Student: The target is a bacterial DUF2849 domain-containing protein: MNLITGNDLKTGAVTWWTGDGWSTLIEDAVDAGDDAEAIATREEAARRVNVPYVVEAAPGPDGTPRPSHIKERVRALGPTVRPDLTLKPDDPQAIEQVI

The starting minibinder is: GLEEELKKAFKGEAKSLIEFVKKLKKILKKYLKKMSIKKVLKVFKKIGDKNLSPKYEDLGFYFRIIAKLKNEKDVIDLLDYIIEELEELAKANQ

Computed backbone of the complex, before any changes:
Amino acid sequence: MNLITGNDLKTGAVTWWTGDGWSTLIEDAVDAGDDAEAIATREEAARRVNVPYVVEAAPGPDGTPRPSHIKERVRALGPTVRPDLTLKPDDPQAIEQVI
Amino acid sequence: GLEEELKKAFKGEAKSLIEFVKKLKKILKKYLKKMSIKKVLKVFKKIGDKNLSPKYEDLGFYFRIIAKLKNEKDVIDLLDYIIEELEELAKANQ
């Protein structure tokens, strides 16, 4: 799977391409396939996302996309050095999605 | 040894979060060459739980993740991610 992630222009929140927009929930992310880089470029040029990039992933145990690298698995929990912006700061299930 | 170096790092000798995480990375890389990851991370959790300075508490969630990792690559990659995020935060505050 090729996901696209970036940052929301207003809030700075981590966001994921859904096929027709952007969501803070990685559960909503879609496989953009071979079009991922083109979509990222288009969306950045249109000022709908900041600093987008393509993330390799596979389906996880519950069907939620699971990025191949730990950096992106942690990224899916939100900006983790900002506890006030983190989506799941103390959820034990969130840690399991990362490890 | 590992316990002593970790204890000093966690107690707040570094003046910034970035320097603290870089110090942890250096210590962990050093001892992962000498000891099993399971043993290194068990000591990391024990010493961190007892000694984490309040000025580093925002990183506590990351340390709970690190303590459960199973391979060196993930440990180093996560520490690098933390450093990158802290560097981005520092730029935004300029």

Tutor: Every structure and shift in binding here is computed, not measured.

Student: Is there any binding benefit from the binder change E85L?

Tutor: Yes, a predicted benefit, so this candidate becomes the reference. In helix 5, Glu85 rests against the target's Val81, while leucine only grazes it. Some contacts vanish, including binder Arg64's salt bridge to target Asp90, so contacts don't explain the gain. Removing a charge beside a nonpolar residue may help.

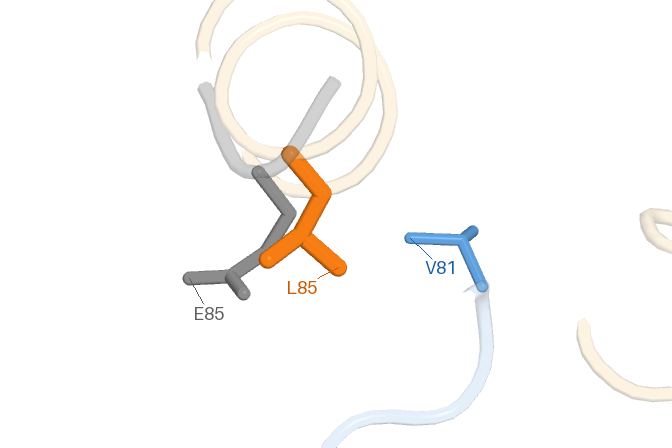
E85L beside target Val81, with the old side chain gray, the new one orange and the target's residues blue. Dashes in these pictures mark polar contacts in a single prediction; a bond that most other predictions lack is treated as absent in the text.

Student: True or false: L89R would boost affinity.

Tutor: False; predicted affinity stays about level, and the reference stands. Leu89, also in helix 5, brushes the target's Val81 and Arg82, and arginine brushes only Val81. Little seems to be at stake in this pose.

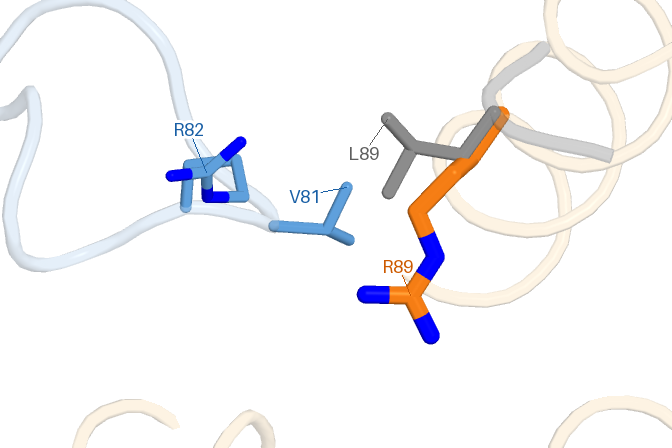
L89R near target Val81 and Arg82.

Student: Were the binder to carry Y81L, how would it fare?

Tutor: Far better in the prediction, making it the new reference. Both side chains reach from helix 5 to the target's Lys71, Val74 and Arg75, but the pose shifts. Binder Asp58 gains a backbone hydrogen bond to target Thr80, and binder Asp58 and Leu59 meet target Val81. In exchange, binder Ile65 leaves target Val98, and binder Leu69 leaves target Ile70 and Ile99. The smaller leucine probably lets the helices seat better.

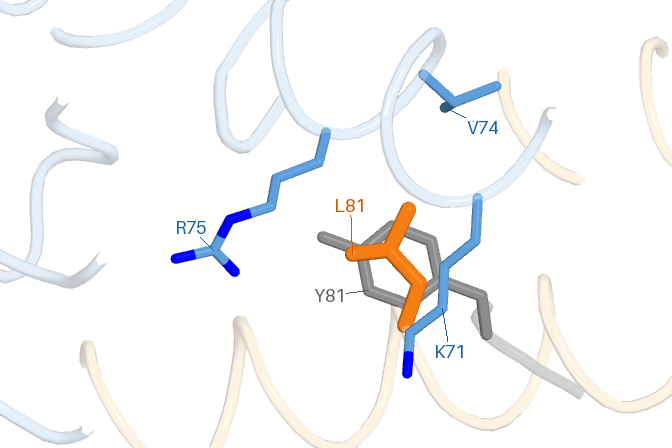
Y81L with target Lys71, Val74 and Arg75.

Student: I'm deciding whether to order L81F. Does it bind better or worse than the reference?

Tutor: Far worse, as modelled. Phenylalanine touches the same target residues, but the pose shifts and the exchange of contacts I just described reverses. That suggests the trouble with tyrosine is its bulky ring rather than its hydroxyl.

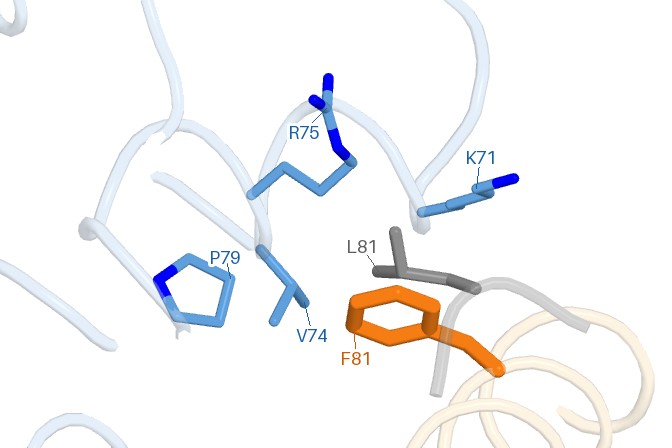
L81F with target Lys71, Val74, Arg75 and Pro79.

Student: I'd welcome your opinion on whether Y62A pushes affinity up or down.

Tutor: Sharply down, by prediction. Tyr62, in helix 4, lies against the target's Val74 and Thr80 and hydrogen-bonds to the backbone of its Gly78 and Thr80. Alanine has neither ring nor hydroxyl and keeps no lasting contact, which likely costs the binder an anchor on that loop.

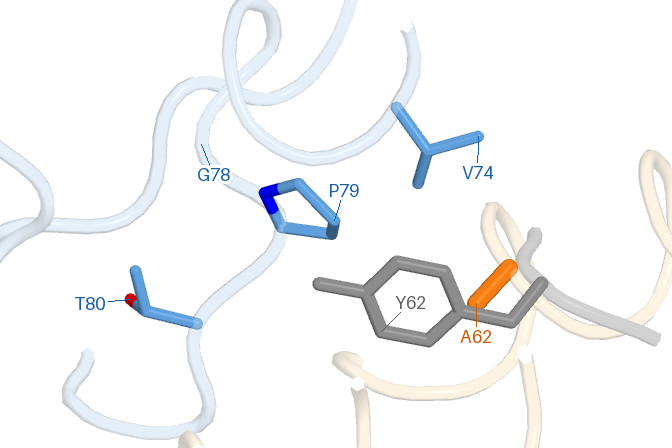
Y62A with target Val74, Gly78, Pro79 and Thr80.

Student: Any benefit from L85Y?

Tutor: None; it's a large predicted liability. In the reference, Leu85 meets target Pro79. Tyrosine adds a hydrogen bond to that proline's backbone and reaches target Thr80 and Val81, but binder Asp58 and Leu59 lose their hold on those residues. The ring may displace contacts more useful than its own.

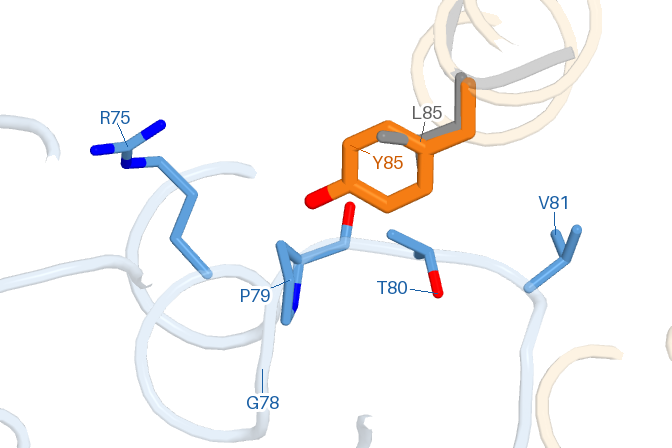
L85Y near target Pro79, Thr80 and Val81, with the old binder laid onto the new pose.

Student: True or false: D74I would raise affinity.

Tutor: False; computed affinity falls steeply. Either side chain at this helix 5 position touches target Ile70, so isoleucine looks a natural match. Yet binder Asp58 loses its hydrogen bond, binder Ile65 trades target Val74 for Val98, and binder Lys68 loses its salt bridge to target Glu96. The harm seems indirect.

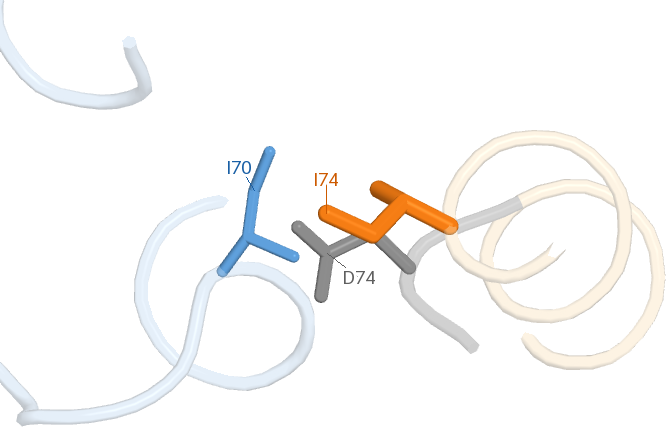
D74I beside target Ile70.

Student: How would a candidate carrying R64F fare?

Tutor: It's expected to do far worse than the reference. Both residues lean from helix 4 onto target Ile95. With phenylalanine, however, binder Ile65 and Lys68 lose Ile95, and Ile65 also leaves target Val74. A rigid ring may crowd its neighbors where a flexible chain fits.

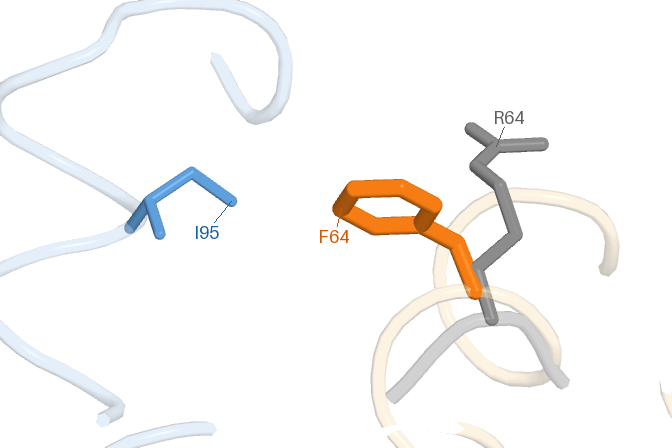
R64F beside target Ile95.

Student: If I order I65H, should I expect better or worse binding?

Tutor: Expect far worse. Ile65 sits in helix 4 against the target's nonpolar Val74 and Ile95. With histidine, the binder can't be placed reliably, so its contacts are unknown. A polar ring plausibly suits this greasy patch poorly.

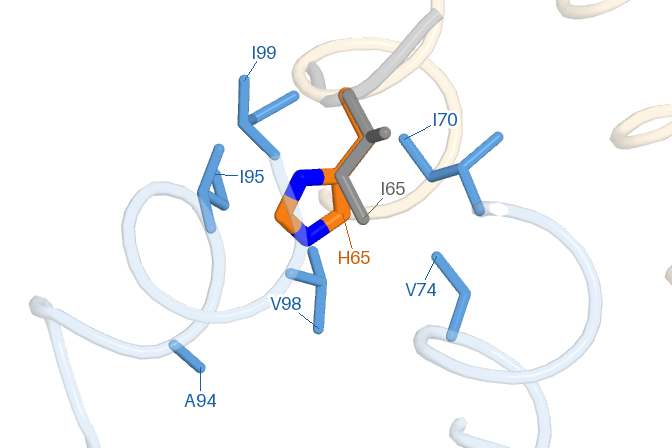
I65H laid onto the earlier design's pose, near target Ile70, Val74, Ile95 and Val98.

Student: Does I65E push affinity up or down?

Tutor: Far down, in the prediction, again with no trustworthy pose. Putting glutamate against target Val74 and Ile95 would mean stripping water from a charge. Together with histidine, it suggests this position needs a hydrophobic side chain.

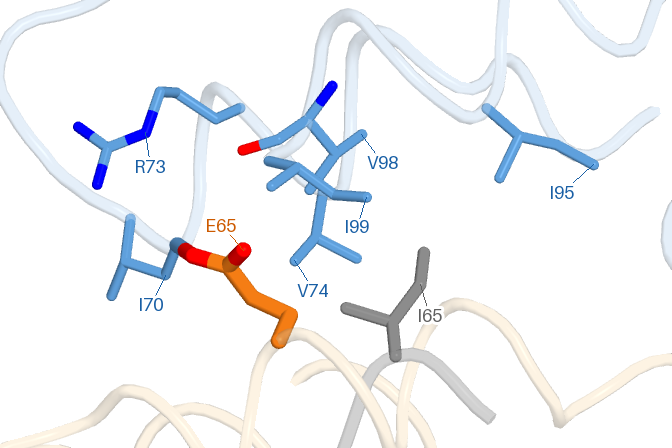
I65E near target Ile70, Arg73, Val74 and Ile95.

Student: Does L59F bring any benefit?

Tutor: None; it's a predicted liability. Leu59, in helix 4, touches target Val81, whereas phenylalanine finds no stable partner. Binder Asp58 also lets go of target Thr80 and Val81, and binder Tyr62 loses its bond to target Gly78. The larger side chain may unsettle the fit along this loop.

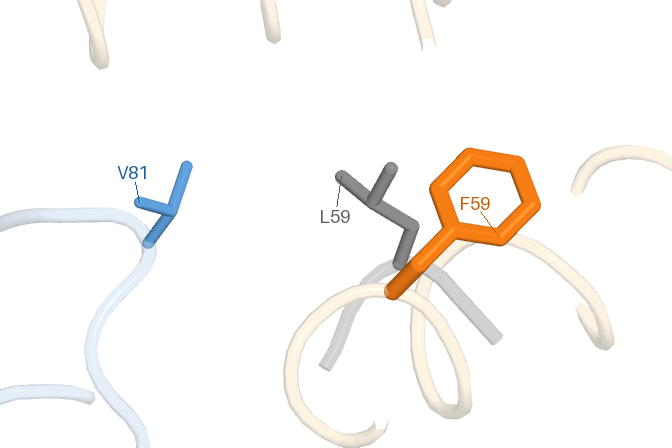
L59F near target Val81.

Student: True or false: L78G would strengthen binding.

Tutor: False; modelled binding drops greatly, and no dependable pose emerges. Leu78 covers the target's Ile70 and Val74. Glycine removes that nonpolar side chain, and its flexibility may also weaken the binder's helix 5.

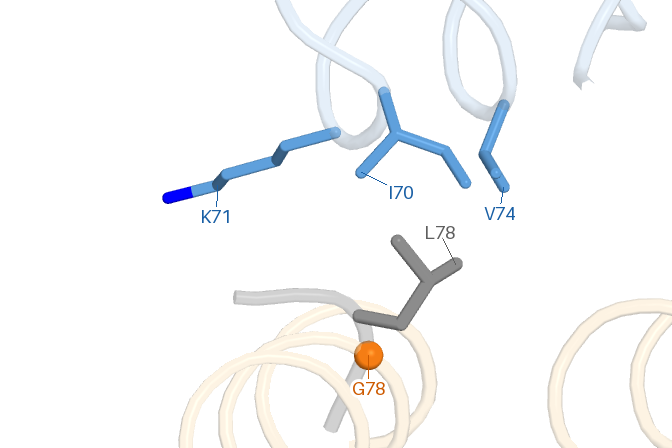
L78G with target Ile70, Lys71 and Val74.

Student: Were the binder to carry F61Q, how would it compare?

Tutor: Worse than the reference, by prediction. Phe61, in helix 4, nestles among the target's Leu77, Thr80, Ala94 and Ile95, and glutamine keeps only Ile95. Binder Asp58 and Tyr62 find other contacts but lose hydrogen bonds to target Thr80 and Gly78, respectively. A slim polar chain probably fills this mostly nonpolar hollow poorly.

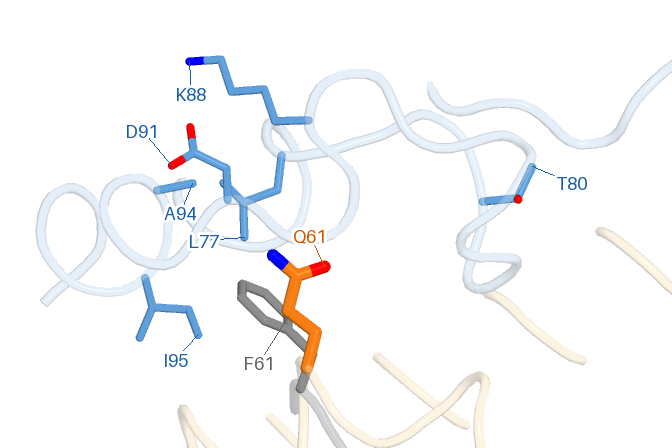
F61Q among target Leu77, Thr80, Ala94 and Ile95.

Student: I'm considering ordering L81Q. Better or worse?

Tutor: Far worse, as computed. Glutamine still meets the target's Lys71, Val74 and Arg75, but binder Ile65 slips off target Val74, and binder Lys68 off target Ile95 and Glu96. Avoiding a ring apparently isn't enough; leucine's nonpolar, branched shape seems to matter too.

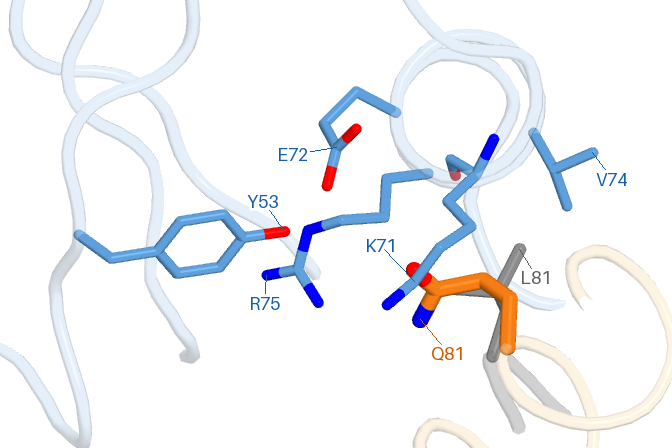
L81Q with target Lys71, Val74 and Arg75.

Student: Which way do you think K68Y moves affinity?

Tutor: Strongly down, the prediction says. Lys68, in helix 4, touches target Ile95 and pairs its charge with target Glu96. Tyrosine contacts target Ile95 and Ile99 but gives up the salt bridge, while binder Ile65 and Leu78 lose target Ile95 and Ile70, respectively. The added contact apparently can't repay those losses.

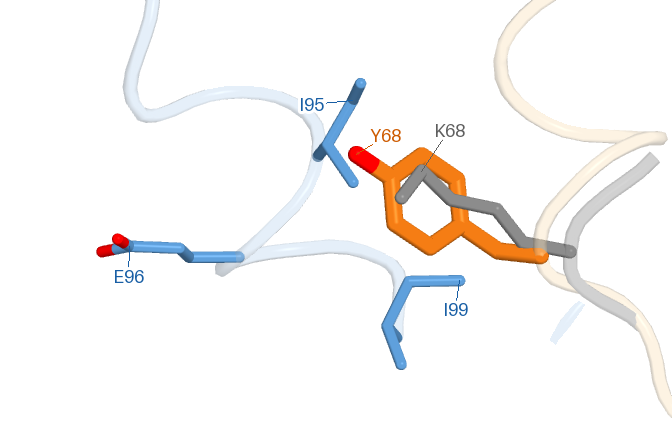
K68Y with target Ile95, Glu96 and Ile99.

Student: Any binding benefit from F61K?

Tutor: None; it's a major predicted liability. Lysine hydrogen-bonds to the backbone of target Pro89 and forms a salt bridge with target Asp90, but it abandons the hollow that phenylalanine fills. Binder Asp58 and Tyr62 also lose loop contacts. The new polar links seem a poor substitute for nonpolar packing.

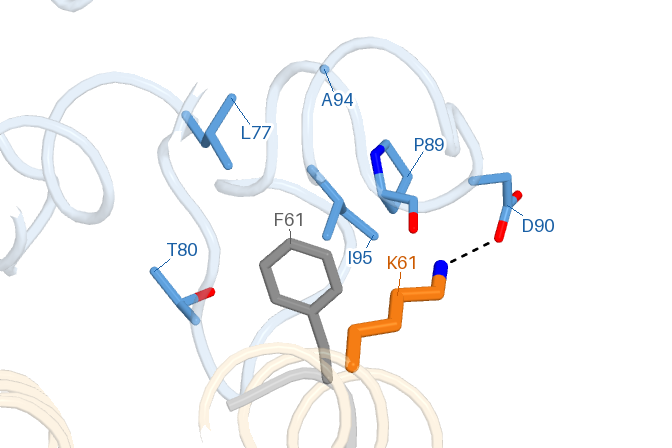
F61K with target Leu77, Pro89, Asp90 and Ile95.

Student: True or false: K33S would boost affinity.

Tutor: False; computed affinity is about unchanged, so the reference stays. This position lies in the binder's helix 2, where neither lysine nor serine makes lasting contact with the target.

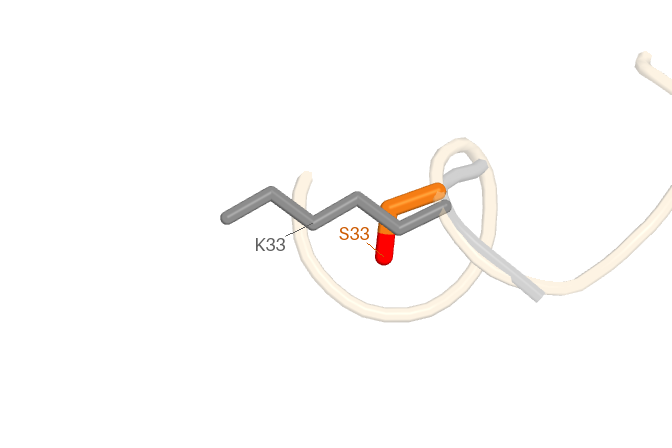
K33S, with no target residue close enough to draw.

Student: How would the binder fare with F61Y?

Tutor: Far worse than the reference, as modelled. Tyrosine keeps the target's Leu77, Thr80 and Ile95, swaps its Ala94 for Pro89, and hydrogen-bonds to the backbone of its Lys88. Those contacts don't explain the drop, though burying a hydroxyl might cost more than the bond returns.

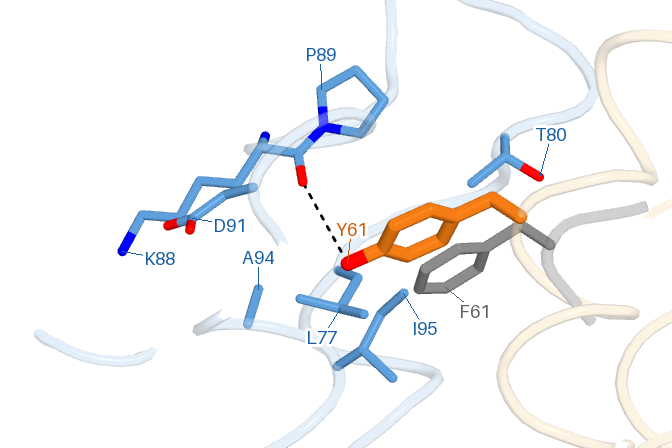
F61Y with target Leu77, Thr80, Lys88, Pro89 and Ile95.

Student: Suppose I order R64K. Does it bind better or worse?

Tutor: Better; predicted binding improves, and this candidate becomes the reference. Lysine lies against target Ile95 just as arginine does, so the contacts offer no explanation. Its slimmer tip may fit more easily than arginine's flat end or phenylalanine's ring.

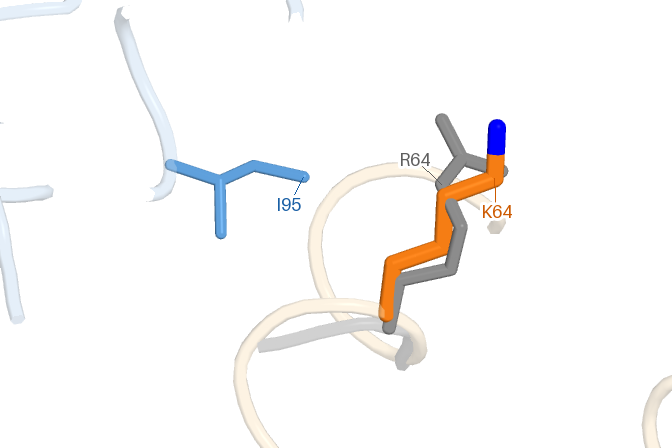
R64K beside target Ile95.

Student: Which design is best overall?

Tutor: The one carrying E85L, Y81L and R64K, predicted to bind far better than the start: GLEEELKKAFKGEAKSLIEFVKKLKKILKKYLKKMSIKKVLKVFKKIGDKNLSPKYEDLGFYFKIIAKLKNEKDVIDLLDLIIELLEELAKANQ

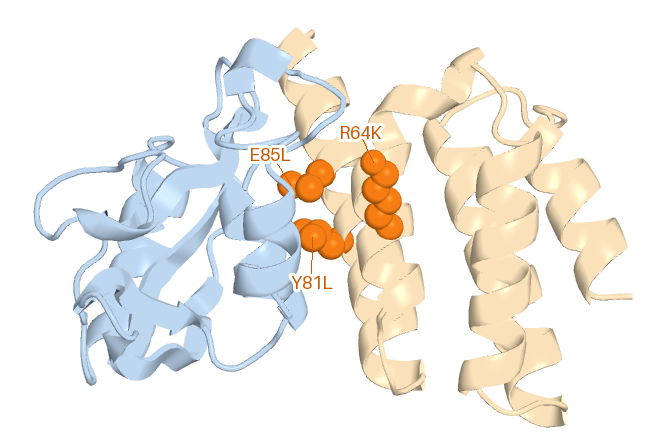
The final complex, with the target pale blue, the binder pale orange and the side chains from E85L, Y81L and R64K as orange spheres.

Student: So what does this target want from a binder?

Tutor: The predictions favor closely fitted nonpolar side chains on binder helices 4 and 5: Phe61 against target Leu77 and Ile95, Ile65 against target Val74 and Ile95, and Leu78 against target Ile70 and Val74. At binder position 81, they prefer leucine to tyrosine, phenylalanine or glutamine.

Along the target's loop from Gly78 to Val81, they favor hydrogen bonds from binder Tyr62 and Asp58, with leucines at 59 and 85. Beside target Ile95, they favor flexible lysines at binder positions 64 and 68, and beside target Ile70, they prefer binder Asp74 to isoleucine.

They argue against polar groups at binder positions 61, 65 and 81, against cutting back Tyr62 or Leu78, and against aromatic rings at 59, 64, 68, 81 and 85. A side chain that gains contacts can still lower predicted binding, so judge each change by what its neighbors lose as well.